Side-chain substitutions in a minibinder against a probable chorismate pyruvate-lyase

The starting design is a 63-residue minibinder that lays two helices across a probable chorismate pyruvate-lyase, meeting strand, helix and loop segments of the target. All structures and binding effects described here are computed, and none has been measured.

Target sequence: MPLKDCDQPPELSIPPTFWYRSLVAAGLYCPEVHGPARYWLTVEGSFTRALQQKCQERFHVEILREGFSTPTPEEAKRLNLAPRQLAWVREVRLCGDGRPWVLARTVIPQTCLHGHGRRLRNLGNKPLGAYLFSSPEWQRGPLETGLCKARSNGHPRLARRSLFHRGSCALLVGEYLLPRLYQSPNRG

Starting binder sequence: MSKKERLEKLYRLLQEAYEDQKEEFEEYKKYYKGEDREEILEWYEEQLEVRKEIIKILKELIE

The predicted pose of the binder on its target:
């Protein structure tokens, strides 16, 4: 969790999150997972494509930080990394119609960055999740549900996450949902 | 699957998550140095206590 006075806006940082292997388990602690957010928490296809379909004008990616850093202890355990082992961490805003909808965090062990994996460091403003989902060499594992410590209104309360595997390497992709994504007024 | 079997499966899932979350809390205490450290640690303690109580109630319902 970044400091309140760091060089990132506090309202758009990745929050502490309790992860669950099923939506049902998460729902015992947070019924909100069964409300309007459920659709987004359970998208089985391309999450990026689902966001693009919601956009009326433009979808774009804004990079918040990208580089080698230490994963959280839970992320390291999930990826079978040694404690404090560095990984390539990419945090972005996924934005529709000029507004952020999702904070995305990807944790990529160094073993995933060799050979064809070098592209993962050079995506620039391209959505990483869409690349992974469309690439036949990457296989997505089961979706997990996150319950977040929201720092204030507008910050993520709910998240989803999965591993993506390629041969012997695995990386972790998390999408932290801003409330505006699923609490926006609809015509229905 | 019977109601009891479904409750037992849920209990195991919650217990496993709880144990993982306790372990992450200990690592947070050890390594996290942000200005909001105390706030985050208090949140973890509160959340873990609630989860412990809910898991205890679930176990009592199974037995």
């Amino acid at each position: 969790m970044p400091l309140k006075d760091c060089d990132q806006p506090p309202e758009l940082s990745i929050p502490p999150t309790f992860w669950y292997r099923s939506l049902v388990a998460a729902g015992l602690y947070c019924p909100e997972v069964h409300g309007p957010a459920r659709y987004w928490l359970t998208v089985e296809g391309s999450f990026t494509r689902a966001l693009q379909q919601k956009c009326q004008e433009r979808f774009h990616v804004e990079i918040l930080r990208e580089g080698f850093s230490t994963p959280t202890p839970e992320e390291a355990k999930r990826l079978n990394l040694a404690p404090r082992q560095l990984a390539w961490v990419r945090e972005v805003r996924l934005c529709g119609d000029g507004r952020p909808w999702v904070l995305a965090r990807t944790v990529i062990p160094q073993t995933c960055l060799h050979g064809h994996g070098r592209r993962l460091r050079n995506l620039g403003n391209k959505p990483l999740g869409a690349y992974l989902f469309s690439s036949p060499e990457w296989q997505r594992g089961p979706l997990e549900t996150g319950l977040c410590k929201a720092r204030s209104n507008g910050h993520p309360r709910l998240a989803r996450r999965s591993l993506f595997h390629r041969g012997s390497c695995a990386l972790l992709v998390g999408e932290y949902l801003l409330p505006r994504l699923y609490q926006s007024p609809n015509r229905g | 699957m019977s109601k009891k079997e479904r409750l037992e499966k849920l209990y195991r899932l919650l217990q496993e998550a709880y144990e993982d979350q306790k372990e992450e809390f200990e690592e947070y205490k050890k390594y996290y140095k942000g200005e909001d450290r105390e706030e985050i640690l208090e949140w973890y303690e509160e959340q873990l206590e609630v989860r412990k109580e809910i898991i205890k109630i679930l176990k009592e319902l199974i037995e």

On the binder's first helix, L10 and L14 rest against target A25 and L28, with L14 also reaching Y29. Binder A17 lies against target Y20, while Q21 hydrogen bonds to Y20 and touches F18. Further along, binder D20 and E23 form salt bridges with target K77, E24 sits near the like-charged E74, and E27 meets P73.

On the second helix, binder W43, Y44, Q47, L48 and R51 gather around target F18. R51 also lies against target Y29 and hydrogen bonds to Y20. Near the connecting loop, binder D36 and E39 pair with target R151 and K149, respectively. Each trial alters the reference, meaning the best design so far, and is compared with it.

Trial 1. Changing R to M at position 51 ranks far worse. In the reference, this second-helix arginine lies against target F18 and Y29 and donates a hydrogen bond to Y20. Methionine keeps a long, flexible chain but lacks the charged guanidinium group, which may be what suits this aromatic patch. The variant cannot be placed reliably on the target, so its contacts are unknown. The starting design remains the reference.

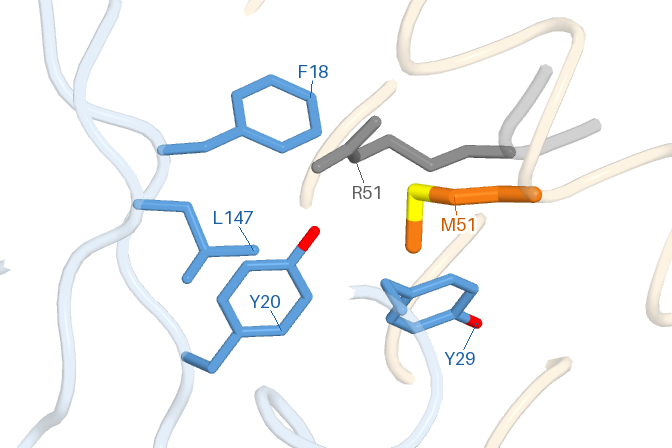
R to M at binder position 51 near target F18, Y20, Y29 and L147, with the old side chain in gray, the new one in orange and target residues in blue. Throughout, dashed lines are the polar contacts of just the one model drawn; the text follows the consensus of the predictions, so the two can differ.

Trial 2. Two substitutions made together, Q to N at position 21 and I to A at position 40, are favored by the calculation. On the first helix, N21 keeps the contact with target F18 but hydrogen bonds to the W19 backbone, where glutamine bonded to Y20. On the second, A40 still touches target P16 and no longer reaches M1. The binder shifts: D20 exchanges target K77 for R21, L13 settles against V24 and A25, and L10 and L14 leave A25. Smaller side chains may permit a better seating, although neither substitution can be credited alone. Both are carried forward.

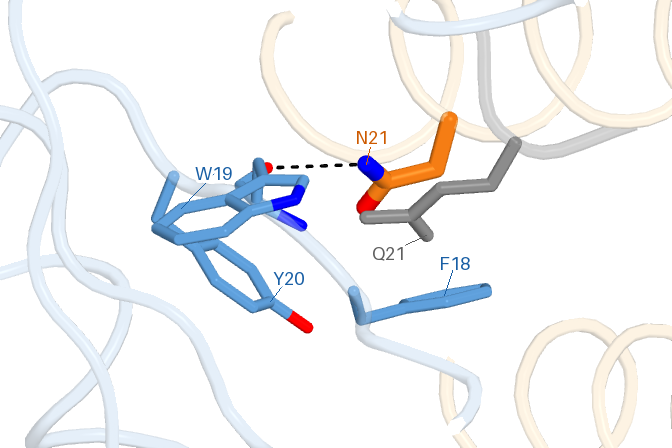
Q to N at binder position 21, with target F18, W19 and Y20.

Trial 3. E to K at position 23 is predicted to be harmful. Both side chains at this first-helix position only graze target K77, and elsewhere the hydrogen bond from the backbone of binder Y31 to target R84 is lost. Placing a positive charge near K77 is a plausible cause, though the direct contact is too slight to establish it. E23 is retained.

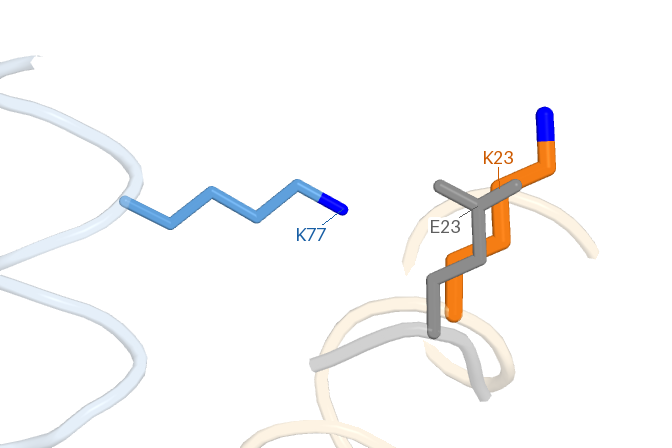
E to K at binder position 23, with target K77.

Trial 4. The variant with E to W at position 16 is inferior by the score. The first-helix glutamate forms a salt bridge with target R21, whereas tryptophan hardly reaches that residue. Binder L14 regains contact with target A25, but the Y31 backbone bond to R84 disappears. The neutral ring appears to be a poor exchange for a complementary charge, and the reference stands.

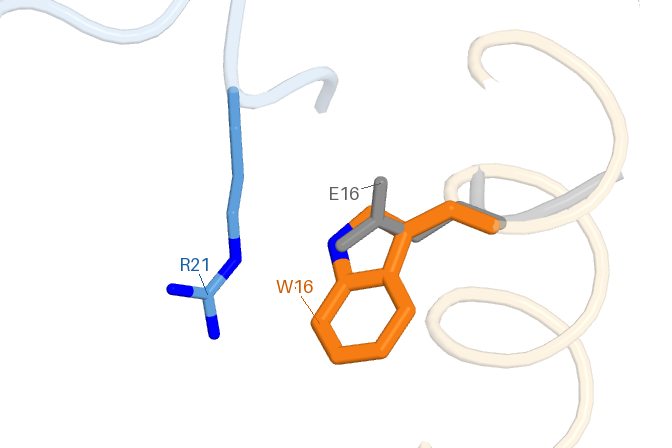
E to W at binder position 16, with target R21.

Trial 5. Y to W at position 44 is computed to be unfavorable. The second-helix tyrosine contacts target P16 and F18 and hydrogen bonds to the T17 backbone, while tryptophan keeps only F18. Binder E16 also loses its salt bridge to target R21, and Y31 its bond to R84. These distant losses suggest that the larger ring disturbs how the binder sits. The substitution is dropped.

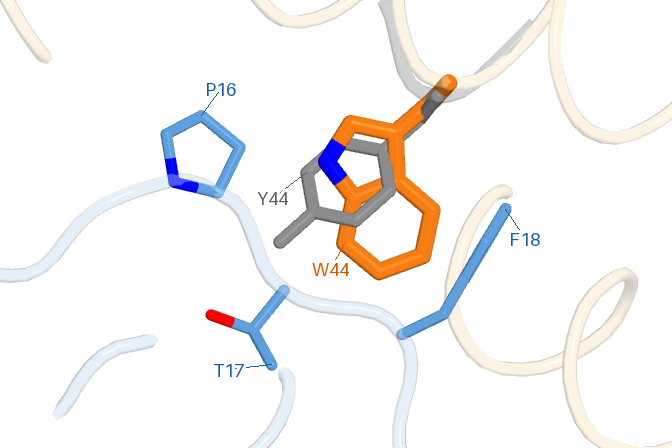
Y to W at binder position 44, with target P16, T17 and F18.

Trial 6. R to P at position 51 is strongly disfavored by the calculation. The arginine contacts target F18, Y20 and Y29, and without it the prediction again yields no dependable binding arrangement. Proline lacks arginine's reach and charge, and it also has no backbone NH to sustain the helix. Either effect could contribute. R51 stays.

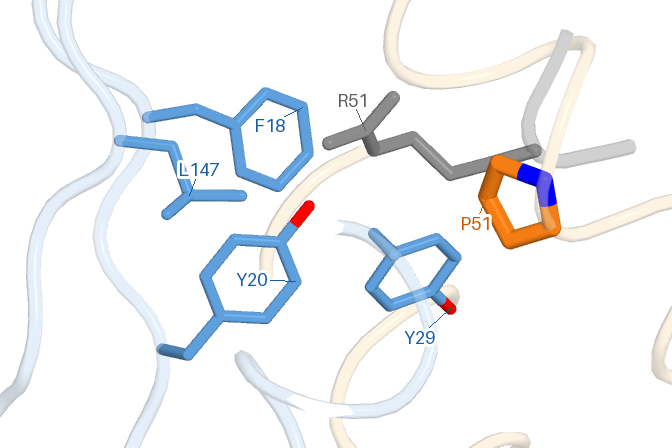
R to P at binder position 51, with target F18, Y20, Y29 and L147.

Trial 7. Combining Y to F at position 32 with E to D at position 39 ranks much worse. In the binder's loop, Y32 rests on target P73, which phenylalanine scarcely touches. On the second helix, E39 lies along target K149 and forms a salt bridge with it, but aspartate, shorter by one methylene, makes only marginal contact. Binder E16 loses its pairing with target R21, while L14 gains contact with A25. Both substituted sites loosen, so the penalty cannot be assigned to either one. Neither substitution is kept.

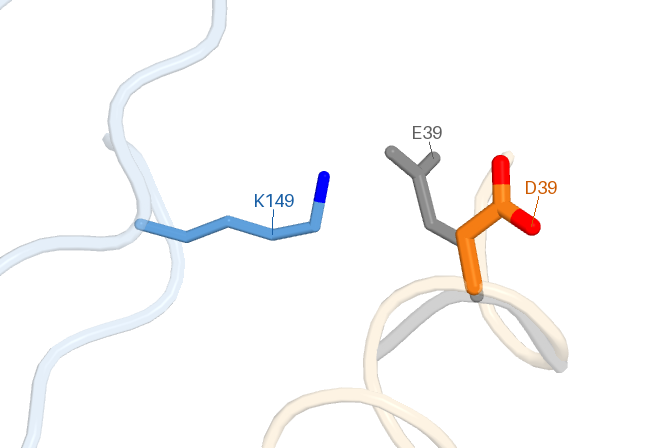
E to D at binder position 39, with target K149.

Trial 8. L to M at position 14 is predicted to be helpful. Like leucine, methionine packs from the first helix against target L28 and Y29, and its backbone now hydrogen bonds to Y29. Binder N21 gains packing and a hydrogen bond with target Y20, and E24 reaches F18. In exchange, binder L13 leaves target V24 and A25, and R51 leaves F18. Because the new bond at position 14 uses the backbone, the flexible side chain probably helps by letting the helix settle differently. This design becomes the reference.

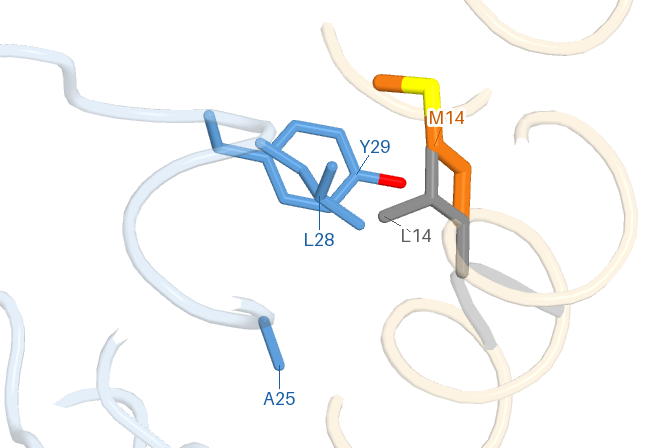
L to M at binder position 14, with target A25, L28 and Y29.

Trial 9. E to D at position 23 leaves the ranking essentially unchanged. In the current reference, E23 forms a salt bridge with target K77, which the shorter aspartate only brushes. Taken with the lysine result in trial 3, this suggests that the sign of the charge matters more here than a close ion pair. The reference keeps E23.

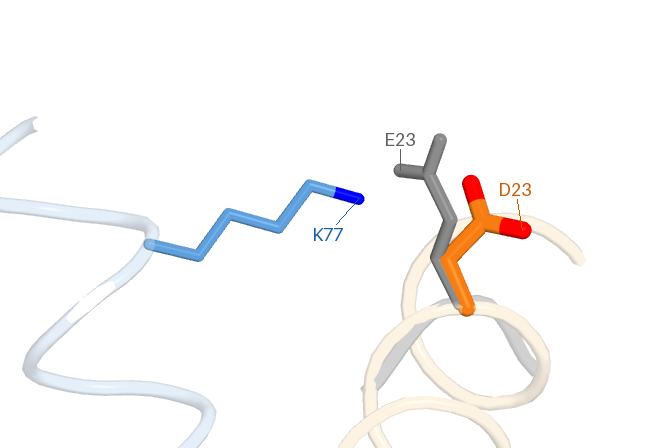
E to D at binder position 23, with target K77.

Trial 10. E to Q at position 27 is predicted to be harmless, with no clear benefit. Glutamine preserves this first-helix residue's packing against target P73 and K77 but gives up the salt bridge to K77. That ion pair seems to contribute little, perhaps because water competes for the charges. The substitution is not carried forward.

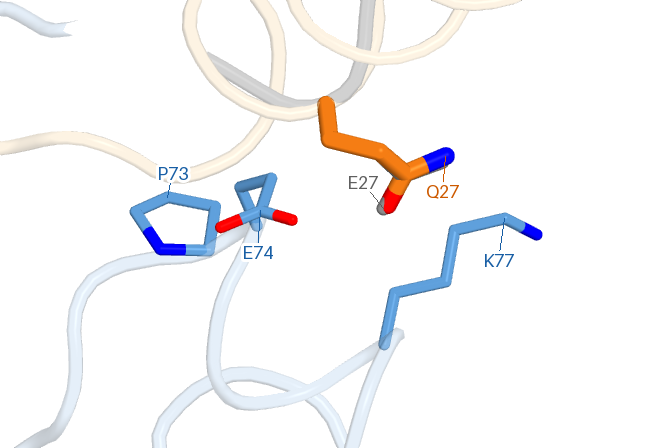
E to Q at binder position 27, with target P73, E74 and K77.

Trial 11. Q to T at position 47 is superior by the score. Both residues pack from the second helix against target F18, and the only other difference is that binder Y44 stops packing against T17. The contacts do not account for the gain. A compact side chain with a methyl group may suit the aromatic ring better than a long polar amide does. T47 enters the reference.

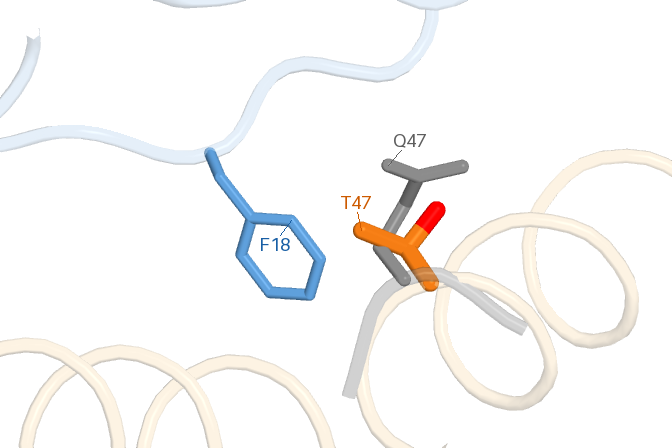
Q to T at binder position 47, with target F18.

Trial 12. R to I at position 51 is computed to be highly unfavorable. Arginine contacts only target Y29 in this reference, whereas isoleucine touches F18, Y20 and Y29. Binder M14, W43 and T47 also gain contacts with target A25, L147 and Y29, respectively. However, M14 loses both its packing and its backbone bond with Y29, and N21 loses its hydrogen bond to Y20. The added nonpolar contact apparently does not compensate for removing arginine and disturbing the first helix. R51 is retained.

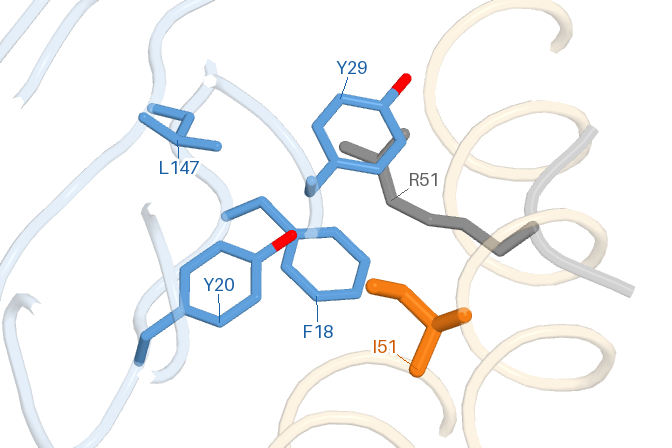
R to I at binder position 51, with target F18, Y20, Y29 and L147.

Trial 13. The calculation heavily disfavors E to R at position 24. The first-helix glutamate lies close to target E74, so reversing its charge might seem attractive, but it also packs against F18 and hydrogen bonds to the W19 backbone. With arginine, no trustworthy complex is obtained. The likely explanation is that arginine cannot accept the backbone bond and brings a bulky positive group toward target R21 and K77. The reference is unchanged.

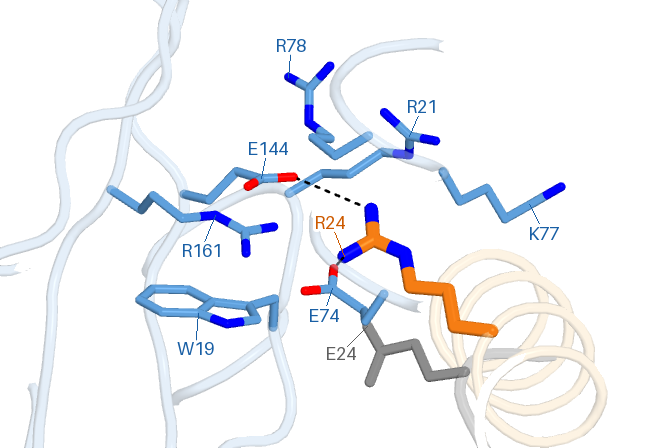
E to R at binder position 24, with target W19, R21, E74, K77, R78, E144 and R161.

Trial 14. With E to R at position 27, the design ranks about level with the reference. Glutamate packs against target P73 and K77 and pairs with the lysine's charge. Arginine keeps the K77 packing and hydrogen bonds to the P73 backbone instead. As glutamine was also tolerated, this position appears largely indifferent to charge. E27 remains.

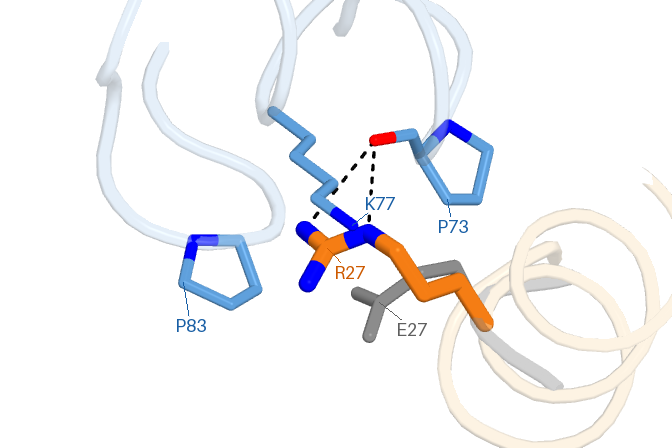
E to R at binder position 27, with target P73, K77 and P83.

Trial 15. Y to M at position 44 ranks better. Methionine keeps the packing against target F18 but gives up tyrosine's contact with P16 and its bond to the T17 backbone. Binder E27 also leaves target P73, and Y28 loses a hydrogen bond to T72 and contact with E74. These losses do not explain the improvement. Tryptophan likewise kept only F18 yet ranked worse, so the distinction may be that a slim, flexible chain fits beside F18 more easily than a large ring. M44 is carried forward.

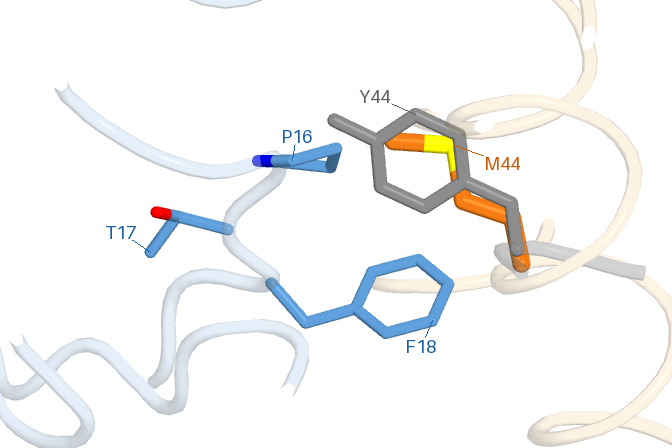
Y to M at binder position 44, with target P16, T17 and F18.

Trial 16. R to L at position 51 is predicted to be harmful. Arginine here hydrogen bonds to target Y20 and lies against Y29, while leucine packs against both without the bond. The binder shifts, bringing M14 onto target A25, W43 onto L147 and T47 into a hydrogen bond with Y29. As with isoleucine, M14 loses its packing and bond with Y29, and N21 its bond to Y20. This repeated pattern suggests that arginine helps maintain the seating of both helices. The substitution is not kept.

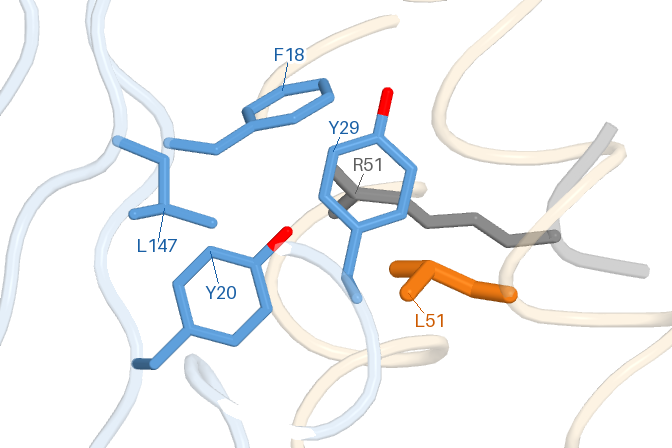
R to L at binder position 51, with target F18, Y20, Y29 and L147.

The best design overall is the reference established in trial 15, which ranks far better than the start and has a confidently predicted interface. It carries L to M at position 14, Q to N at position 21, I to A at position 40, Y to M at position 44 and Q to T at position 47.

Final binder sequence: MSKKERLEKLYRLMQEAYEDNKEEFEEYKKYYKGEDREEALEWMEETLEVRKEIIKILKELIE

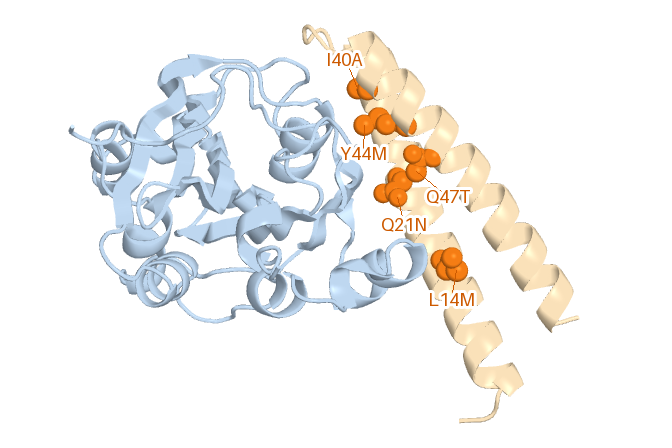
The whole final complex, with the target in pale blue, the binder in pale orange and the side chains that differ from the start as orange spheres.

The predictions favor a binder that surrounds target F18 with well-fitted side chains. In the final model, binder W43, M44, T47 and L48 cover it from one helix, and N21 and E24 from the other. Methionine is preferred to tyrosine or tryptophan at position 44, and threonine to glutamine at 47. Methionine also suits position 14, against target L28 and Y29. Asparagine at 21 and alanine at 40 are supported only as a pair.

The most demanding positions tested are 51 and 24. The calculations favor arginine at 51, beside target Y20 and Y29, over every nonpolar replacement tried. At 24 they favor glutamate, which bonds to the target W19 backbone despite the nearby E74. Around this core, the predictions support glutamate at 16 facing target R21 and either acidic residue at 23 near K77. Y32 against target P73 and E39 against K149 are best retained, although they were only tested together, while position 27 tolerates acidic, neutral and basic side chains. The changes to avoid, by these predictions, are removing R51, introducing positive charge at 23 or 24, and placing tryptophan at 16 or 44.